A nanobody against ribosomal silencing factor RsfS

This site on RsfS, a protein from Bacilli, posed a problem of mixed chemistry. Aromatic and aliphatic side chains from its strands, helices and loops lay beside several acidic residues and an arginine. A binder had to cover the greasy surface while leaving those charges with partners or access to water.

Target sequence: MTTALDVNTVLETAVKAIDGKKANNIVALDMRNVSLMADYFVIADAASNRQVQAIVTEVKDKVQAAGGEVKLIEGFQSADWVLVDLGDVIVHVFSTEQRDFYNLERLWHDAPYVDLTTLLIAD

Starting nanobody sequence: EVQLVESGGGLVQPGGSLTLSCAASGFTFSDYIMAWYRQAPGKKRELVAYIPPPGVKLYMKSVKGRFTISRDNAKNSVYLQMNSLRAEDTAVYYCAAVGHRGGLDYWGQGTLVTVSS

A model of the two together, with the target as the first chain:
Amino acid sequence: MTTALDVNTVLETAVKAIDGKKANNIVALDMRNVSLMADYFVIADAASNRQVQAIVTEVKDKVQAAGGEVKLIEGFQSADWVLVDLGDVIVHVFSTEQRDFYNLERLWHDAPYVDLTTLLIAD
Amino acid sequence: EVQLVESGGGLVQPGGSLTLSCAASGFTFSDYIMAWYRQAPGKKRELVAYIPPPGVKLYMKSVKGRFTISRDNAKNSVYLQMNSLRAEDTAVYYCAAVGHRGGLDYWGQGTLVTVSS
């Protein structure tokens, strides 16, 4: 990919894919002033490892269909904590127990939350 | 009596390699995200890489492809392989154990890496 898809489009595509698979507790962190690792983190969990895998697959498929690049998927087989590297957006999908245990958001407590209300399907 | 002891720092030429090691004791190592941070003079401490017990790894963009974090849960150790070193990698490198729910964060004392011609 010689031309990067707009990071906001990547973020929106990933969040919509995760929400479409009914993930729990979807949040996005604005990392731009906190860390040199990425512009955004997206964090979600699901009740089963199969649902985690389904969410990750949907993120990959939807991002690729939008013209984005999926650089790396790590942890997919065990699906306790899967990392999807989309370049400037990093997606973290956990089983619920593993999200609660690691409490990853505490590490990034200085990062503002991104307002997702326009992207998420209201319950 | 928690200890994180870094080793492997030193002076190296640009383009060279170093392996940093961190030996941990006094806590349940297999429960912790382990990380390497660095702090250059006059700069804020920054996260370089981290590795939770399942082995998922994340790197800062400037070191991706050059640095590799790994852990050995049987030896309570975490490593940072640093290749293709550059002057901007000069810093004190700290091993850290990142607290999970109900845990505390732990820090090593640091090991100096100097990359200079």

All structures and binding changes described here were computed, and none was measured. Residues are numbered sequentially along each chain, with no antibody numbering scheme. Each candidate was made by editing the incumbent, the best nanobody so far, and was compared with it.

1. The edit H100I replaced a CDR3 histidine that rested against target Phe101. Predicted binding was reduced, and the starting design remained the incumbent. Ile100 reached target Phe101 and Tyr102, but the neighbouring binder Gly99 lost its backbone hydrogen bond to target Arg106, which may have outweighed the added packing.

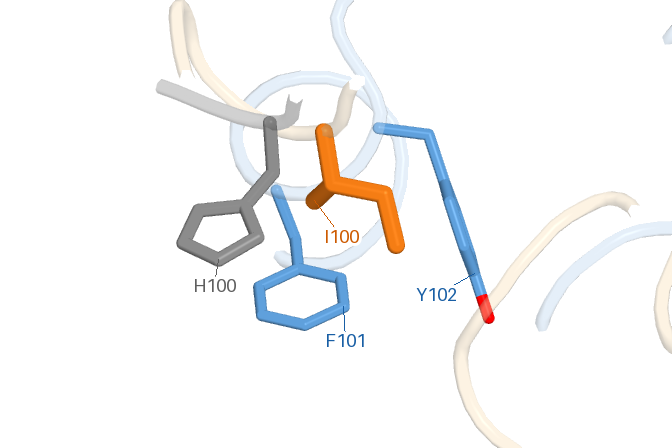
H100I beside target Phe101 and Tyr102, with the old side chain gray, the new one orange and target residues blue. Each close-up shows one of several predicted models, with close polar atoms joined by dashes; the text follows the consensus of the predictions, so the two can differ.

2. In CDR2, P54D replaced a proline that only grazed target Tyr102. Predicted binding fell sharply, and the candidate was dropped. It could not be placed reliably on the target, so contacts offered no explanation. Lost loop rigidity or the new charge may have been responsible.

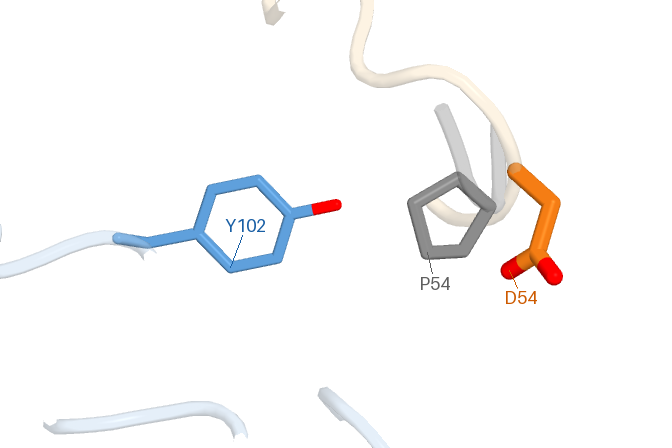
P54D with target Tyr102.

3. L58Y changed a CDR2 leucine nestled among target Met37, Phe41, Leu83 and Ile90. The incumbent stayed, as predicted binding was reduced. No dependable binding geometry emerged, but a bulky ring with a hydroxyl plausibly suited this hydrophobic patch poorly.

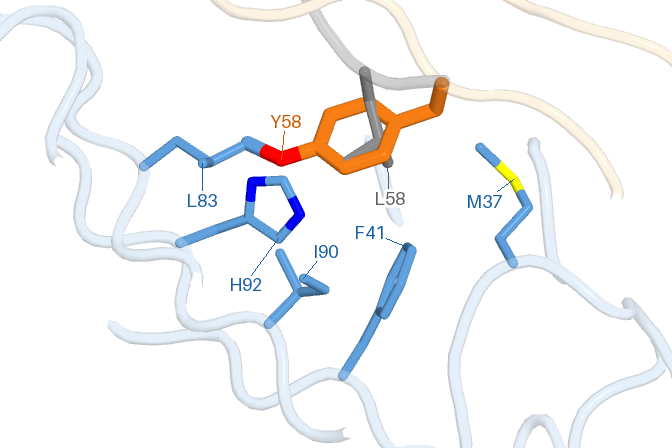
L58Y among target Met37, Phe41, Leu83, Ile90 and His92.

4. H100L put leucine in place of the histidine lying against target Phe101. This reduced predicted binding and was not kept. The modelled complex was too uncertain to show why.

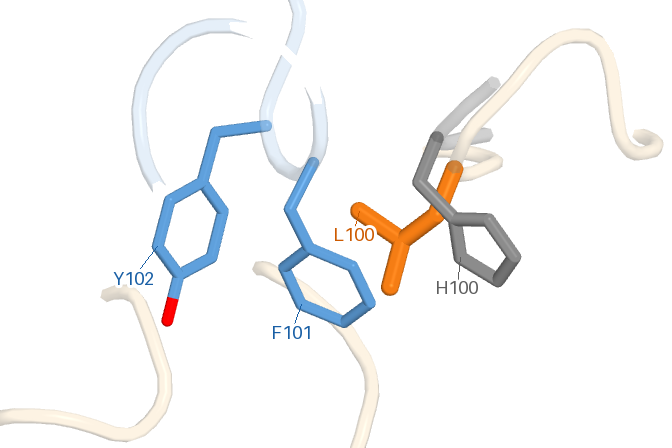
H100L with target Phe101 and Tyr102.

5. H100P exchanged the same histidine, still against target Phe101, for proline. Predicted binding improved, and the candidate became the incumbent. Pro100 touched the same phenylalanine and gained no new partner. Because proline restricts the backbone, it may have held CDR3 in a shape suited to the site.

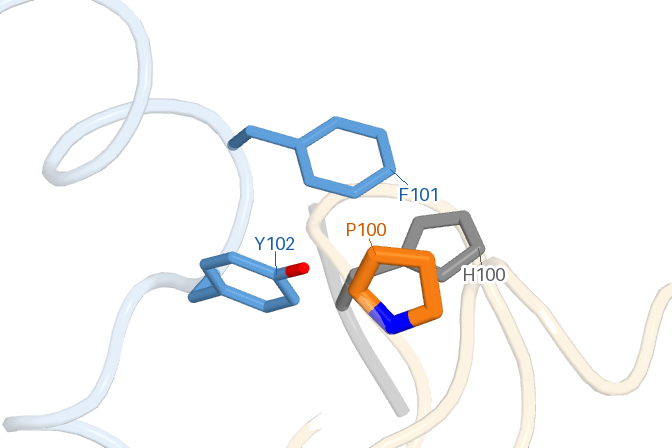
H100P with target Phe101 and Tyr102.

6. V98I lengthened a CDR3 valine that, in the new incumbent, merely brushed target Arg106. The edit improved predicted binding and was carried forward with H100P. Ile98 packed against target Leu107, as the valine had in the starting design, so the extra carbon probably restored a hydrophobic contact.

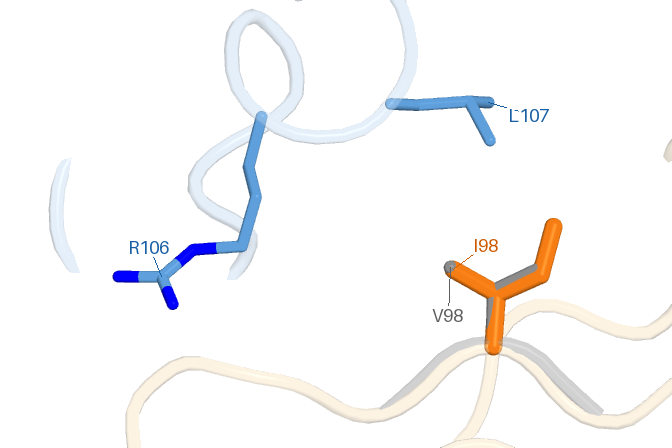
V98I with target Arg106 and Leu107.

7. P100L and R101E came together in CDR3. Pro100 had leaned on target Phe101, while Arg101 had hydrogen-bonded to target Asn103 and the backbones of target Asp100 and Phe101. Predicted binding was greatly reduced, and both edits were discarded. Leu100 met target Phe101 and Tyr102, but Glu101 found no lasting partner. The missing hydrogen bonds were a likely cause, although losing proline could also have mattered.

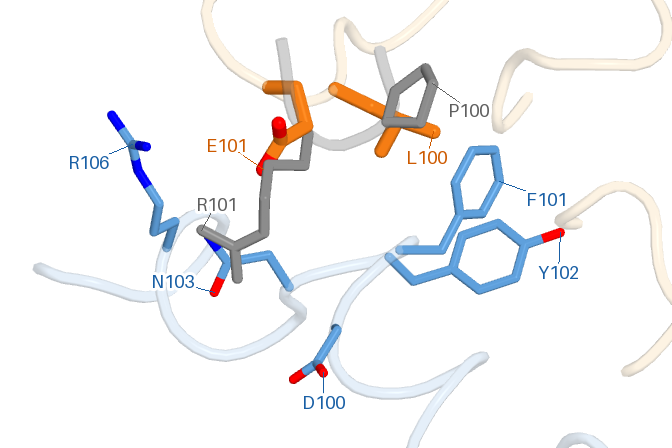
P100L and R101E with target Asp100, Phe101, Tyr102, Asn103 and Arg106.

8. L58G removed the side chain that sat among target Met37, Phe41, Leu83 and Ile90. A large reduction in predicted binding left the incumbent in place. Gly58 scarcely reached target Met37, and binder Arg101 lost its hold on target Asn103. New packing by binder Tyr50 and Pro54 apparently could not make up for uncovering the hydrophobic patch.

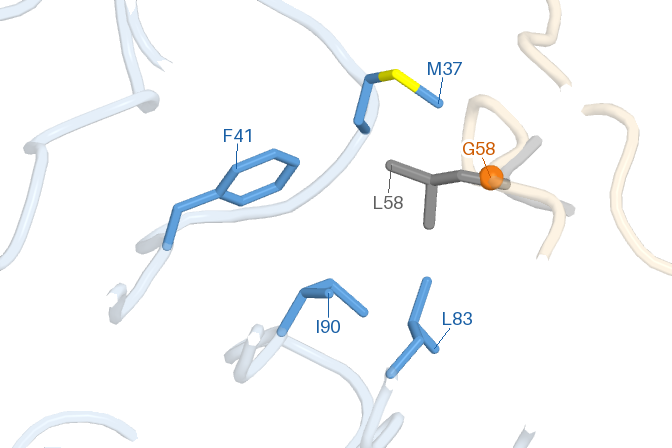
L58G among target Met37, Phe41, Leu83 and Ile90.

9. R101N shortened the CDR3 residue bonded to target Asp100, Phe101 and Asn103. Predicted binding dropped steeply, and the edit was rejected. Asn101 made only a backbone hydrogen bond to target Arg106, and binder Lys57 lost its salt bridge to target Glu74. Polarity alone seemed insufficient here without arginine's reach or charge.

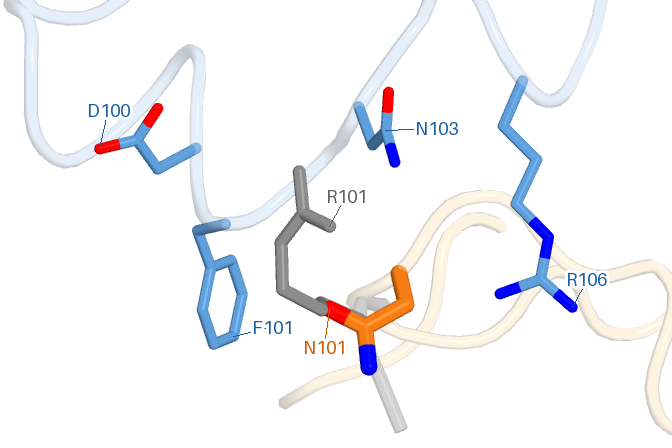
R101N with target Asp100, Phe101, Asn103 and Arg106.

10. L58W and R101M altered both the leucine on the patch around target Leu83 and the arginine bonded to the target backbone. The pair strongly reduced predicted binding and was set aside. With no trustworthy model of the complex, crowding by tryptophan could not be separated from the loss of arginine's hydrogen-bond donors.

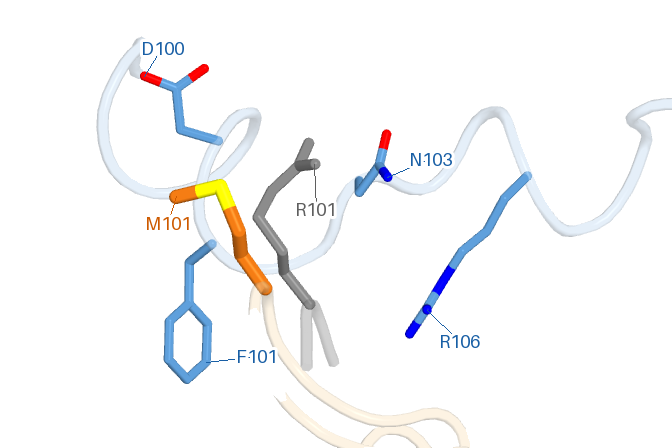
R101M with target Asp100, Phe101, Asn103 and Arg106.

11. P54M and L58Y replaced the proline skimming target Tyr102 and the leucine contacting target Met37, Phe41, Leu83 and Ile90. Predicted binding was much reduced, so the incumbent stood. The candidate's placement was uncertain. Tyrosine had already been unfavorable alone, but in an earlier incumbent, leaving methionine's share unclear.

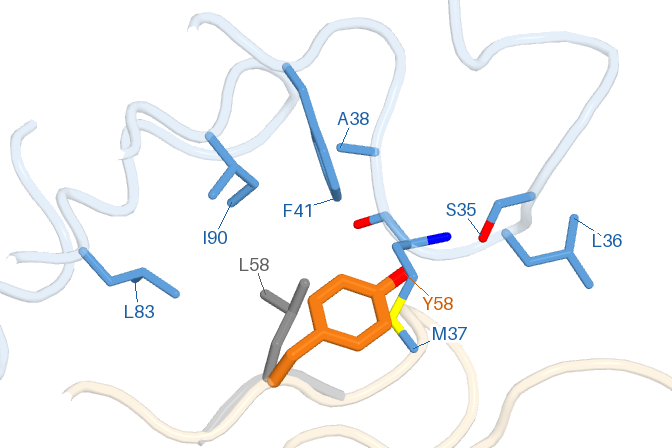
L58Y, with the candidate laid onto the earlier design's pose, near target Met37, Phe41, Leu83 and Ile90.

12. P53D changed a CDR2 proline that lay against the aromatic target Tyr102. The candidate was dropped after a large loss of predicted binding. Asp53 kept no stable contact, and binder Lys57 and Arg101 lost polar interactions elsewhere. A carboxylate was probably a poor substitute for a rigid, nonpolar ring beside tyrosine.

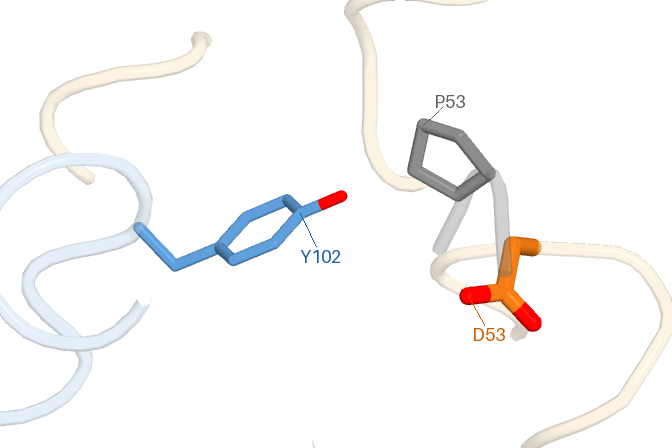
P53D with target Tyr102.

13. Y59N replaced a CDR2 tyrosine with only a glancing contact to target Met37. Predicted binding was sharply reduced, and tyrosine was retained. Asn59 hardly touched target Glu74, and the nanobody shifted, gaining contacts with target Leu107 and Ser35 but losing some with target Phe101, Leu83 and Glu74. The tyrosine may have supported the binder's own structure.

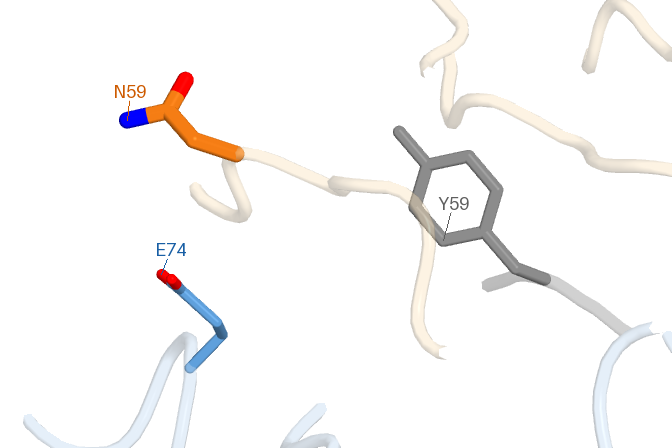
Y59N near target Glu74, with the old binder laid onto the new pose.

14. V56I enlarged a CDR2 valine resting on target Glu74 and Leu83. Predicted binding was essentially unchanged, and the incumbent stayed. Ile56 kept both partners and added target Trp81, suggesting that there was room for another carbon but little to gain from it.

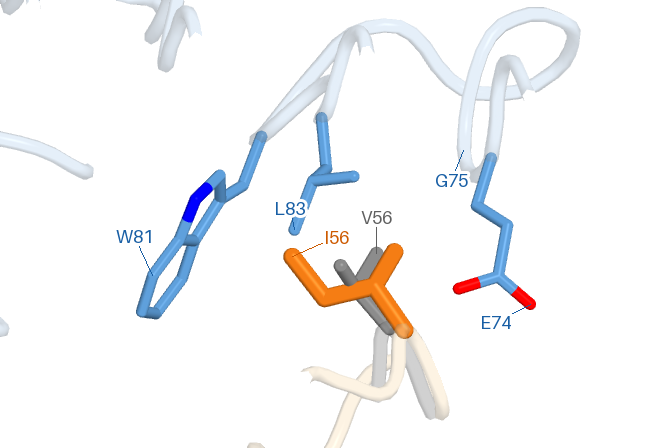
V56I with target Glu74, Gly75, Trp81 and Leu83.

15. Y50R and P52G changed two CDR2 residues that both pressed against target Trp81. Together they reduced predicted binding greatly, and neither was kept. Arg50 contacted target Trp108 instead, while Gly52 only skimmed target Trp81. Uncovering that tryptophan, placing charge near nonpolar surface or loosening the loop could each have contributed.

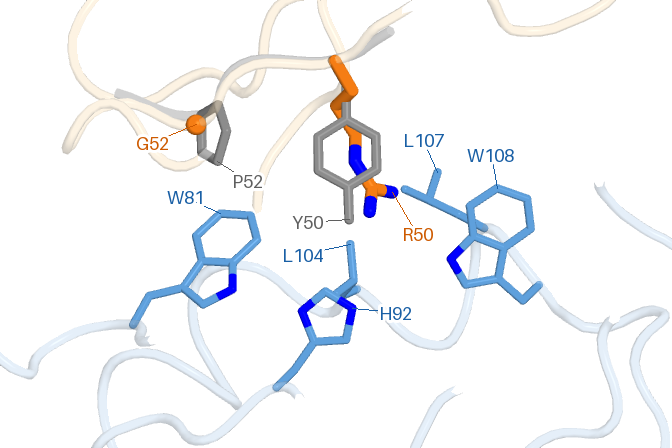
Y50R and P52G with target Trp81, His92, Leu104, Leu107 and Trp108.

16. K57R and L58V changed neighbours in CDR2. Lys57 had formed a backbone hydrogen bond and a salt bridge with target Glu74, and Leu58 had touched target Met37, Phe41, Leu83 and Ile90. Predicted binding improved, making this candidate the incumbent. Arg57 preserved both bonds, while Val58 retained only target Met37 and Leu83. Binder Tyr50 gained packing with target Met37 and Leu104, as did binder Pro54 with target Tyr102, although binder Arg101 lost its hydrogen bond to target Asn103. The loop may have settled more snugly, but neither edit could be credited alone.

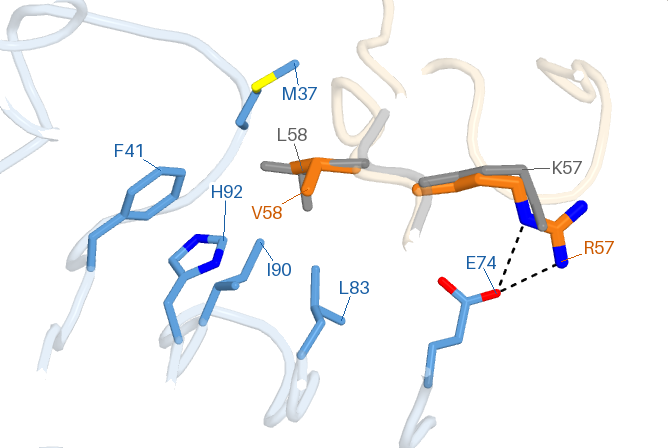
K57R and L58V with target Met37, Phe41, Glu74, Leu83, Ile90 and His92.

17. G99E added an acidic side chain to the CDR3 glycine whose backbone hydrogen-bonded to target Arg106. Predicted binding was heavily reduced, and the edit was discarded. The hydrogen bond vanished, and Glu99 only brushed the arginine without forming a salt bridge. Glycine's small size or backbone freedom had probably allowed the close approach.

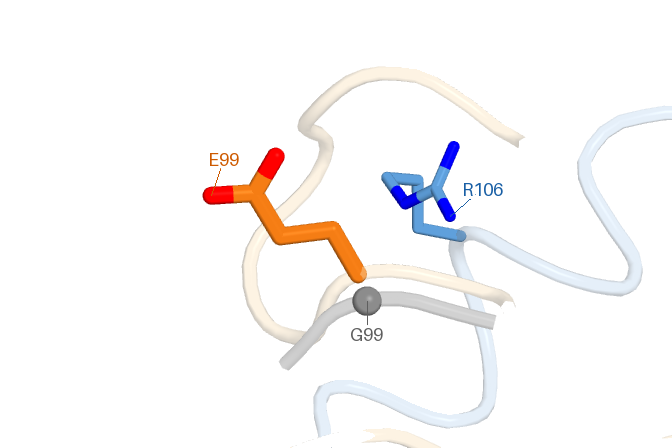
G99E with target Arg106.

The best design was candidate 16, which carried K57R, L58V, V98I and H100P. Its predicted binding was greatly improved over the start, and its interface was modelled with confidence.

Final nanobody sequence: EVQLVESGGGLVQPGGSLTLSCAASGFTFSDYIMAWYRQAPGKKRELVAYIPPPGVRVYMKSVKGRFTISRDNAKNSVYLQMNSLRAEDTAVYYCAAIGPRGGLDYWGQGTLVTVSS

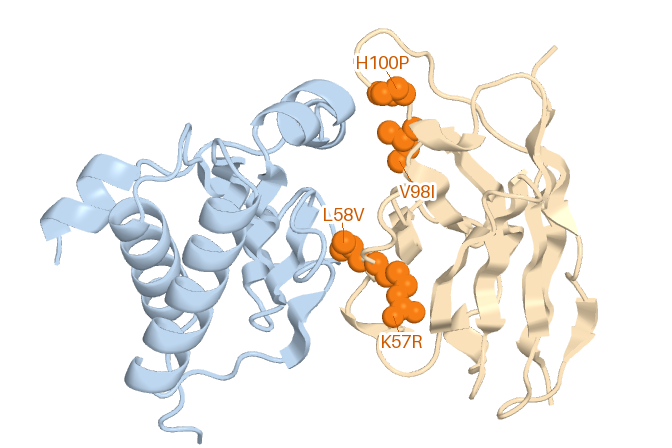
The whole final complex, with the target pale blue, the binder pale orange and side chains that differ from the start as orange spheres.

The predictions favored nonpolar cover for target Met37, Trp81, Leu83 and Tyr102, supplied largely by binder Ile33, Tyr50, the prolines at 52 to 54 and medium-sized aliphatic residues at 56 and 58. In CDR3, they favored Ile98 against target Leu107, Gly99 beside target Arg106, a rigid Pro100 on target Phe101 and Arg101 bonded to the target backbone. Complementary charges completed the modelled interface: binder Arg57, Lys61 and Lys64 paired with target acids, and binder Asp105 with target Arg106, though of these only position 57 was edited.

The changes to avoid, by the same predictions, were aromatics or glycine at binder position 58, acids at 53, 54 or 99, leucine or isoleucine at 100, and asparagine in place of Tyr59 or Arg101. Overall, they favored modest edits that preserved hydrophobic cover and backbone hydrogen bonds, and an extra contact alone did not ensure better predicted binding.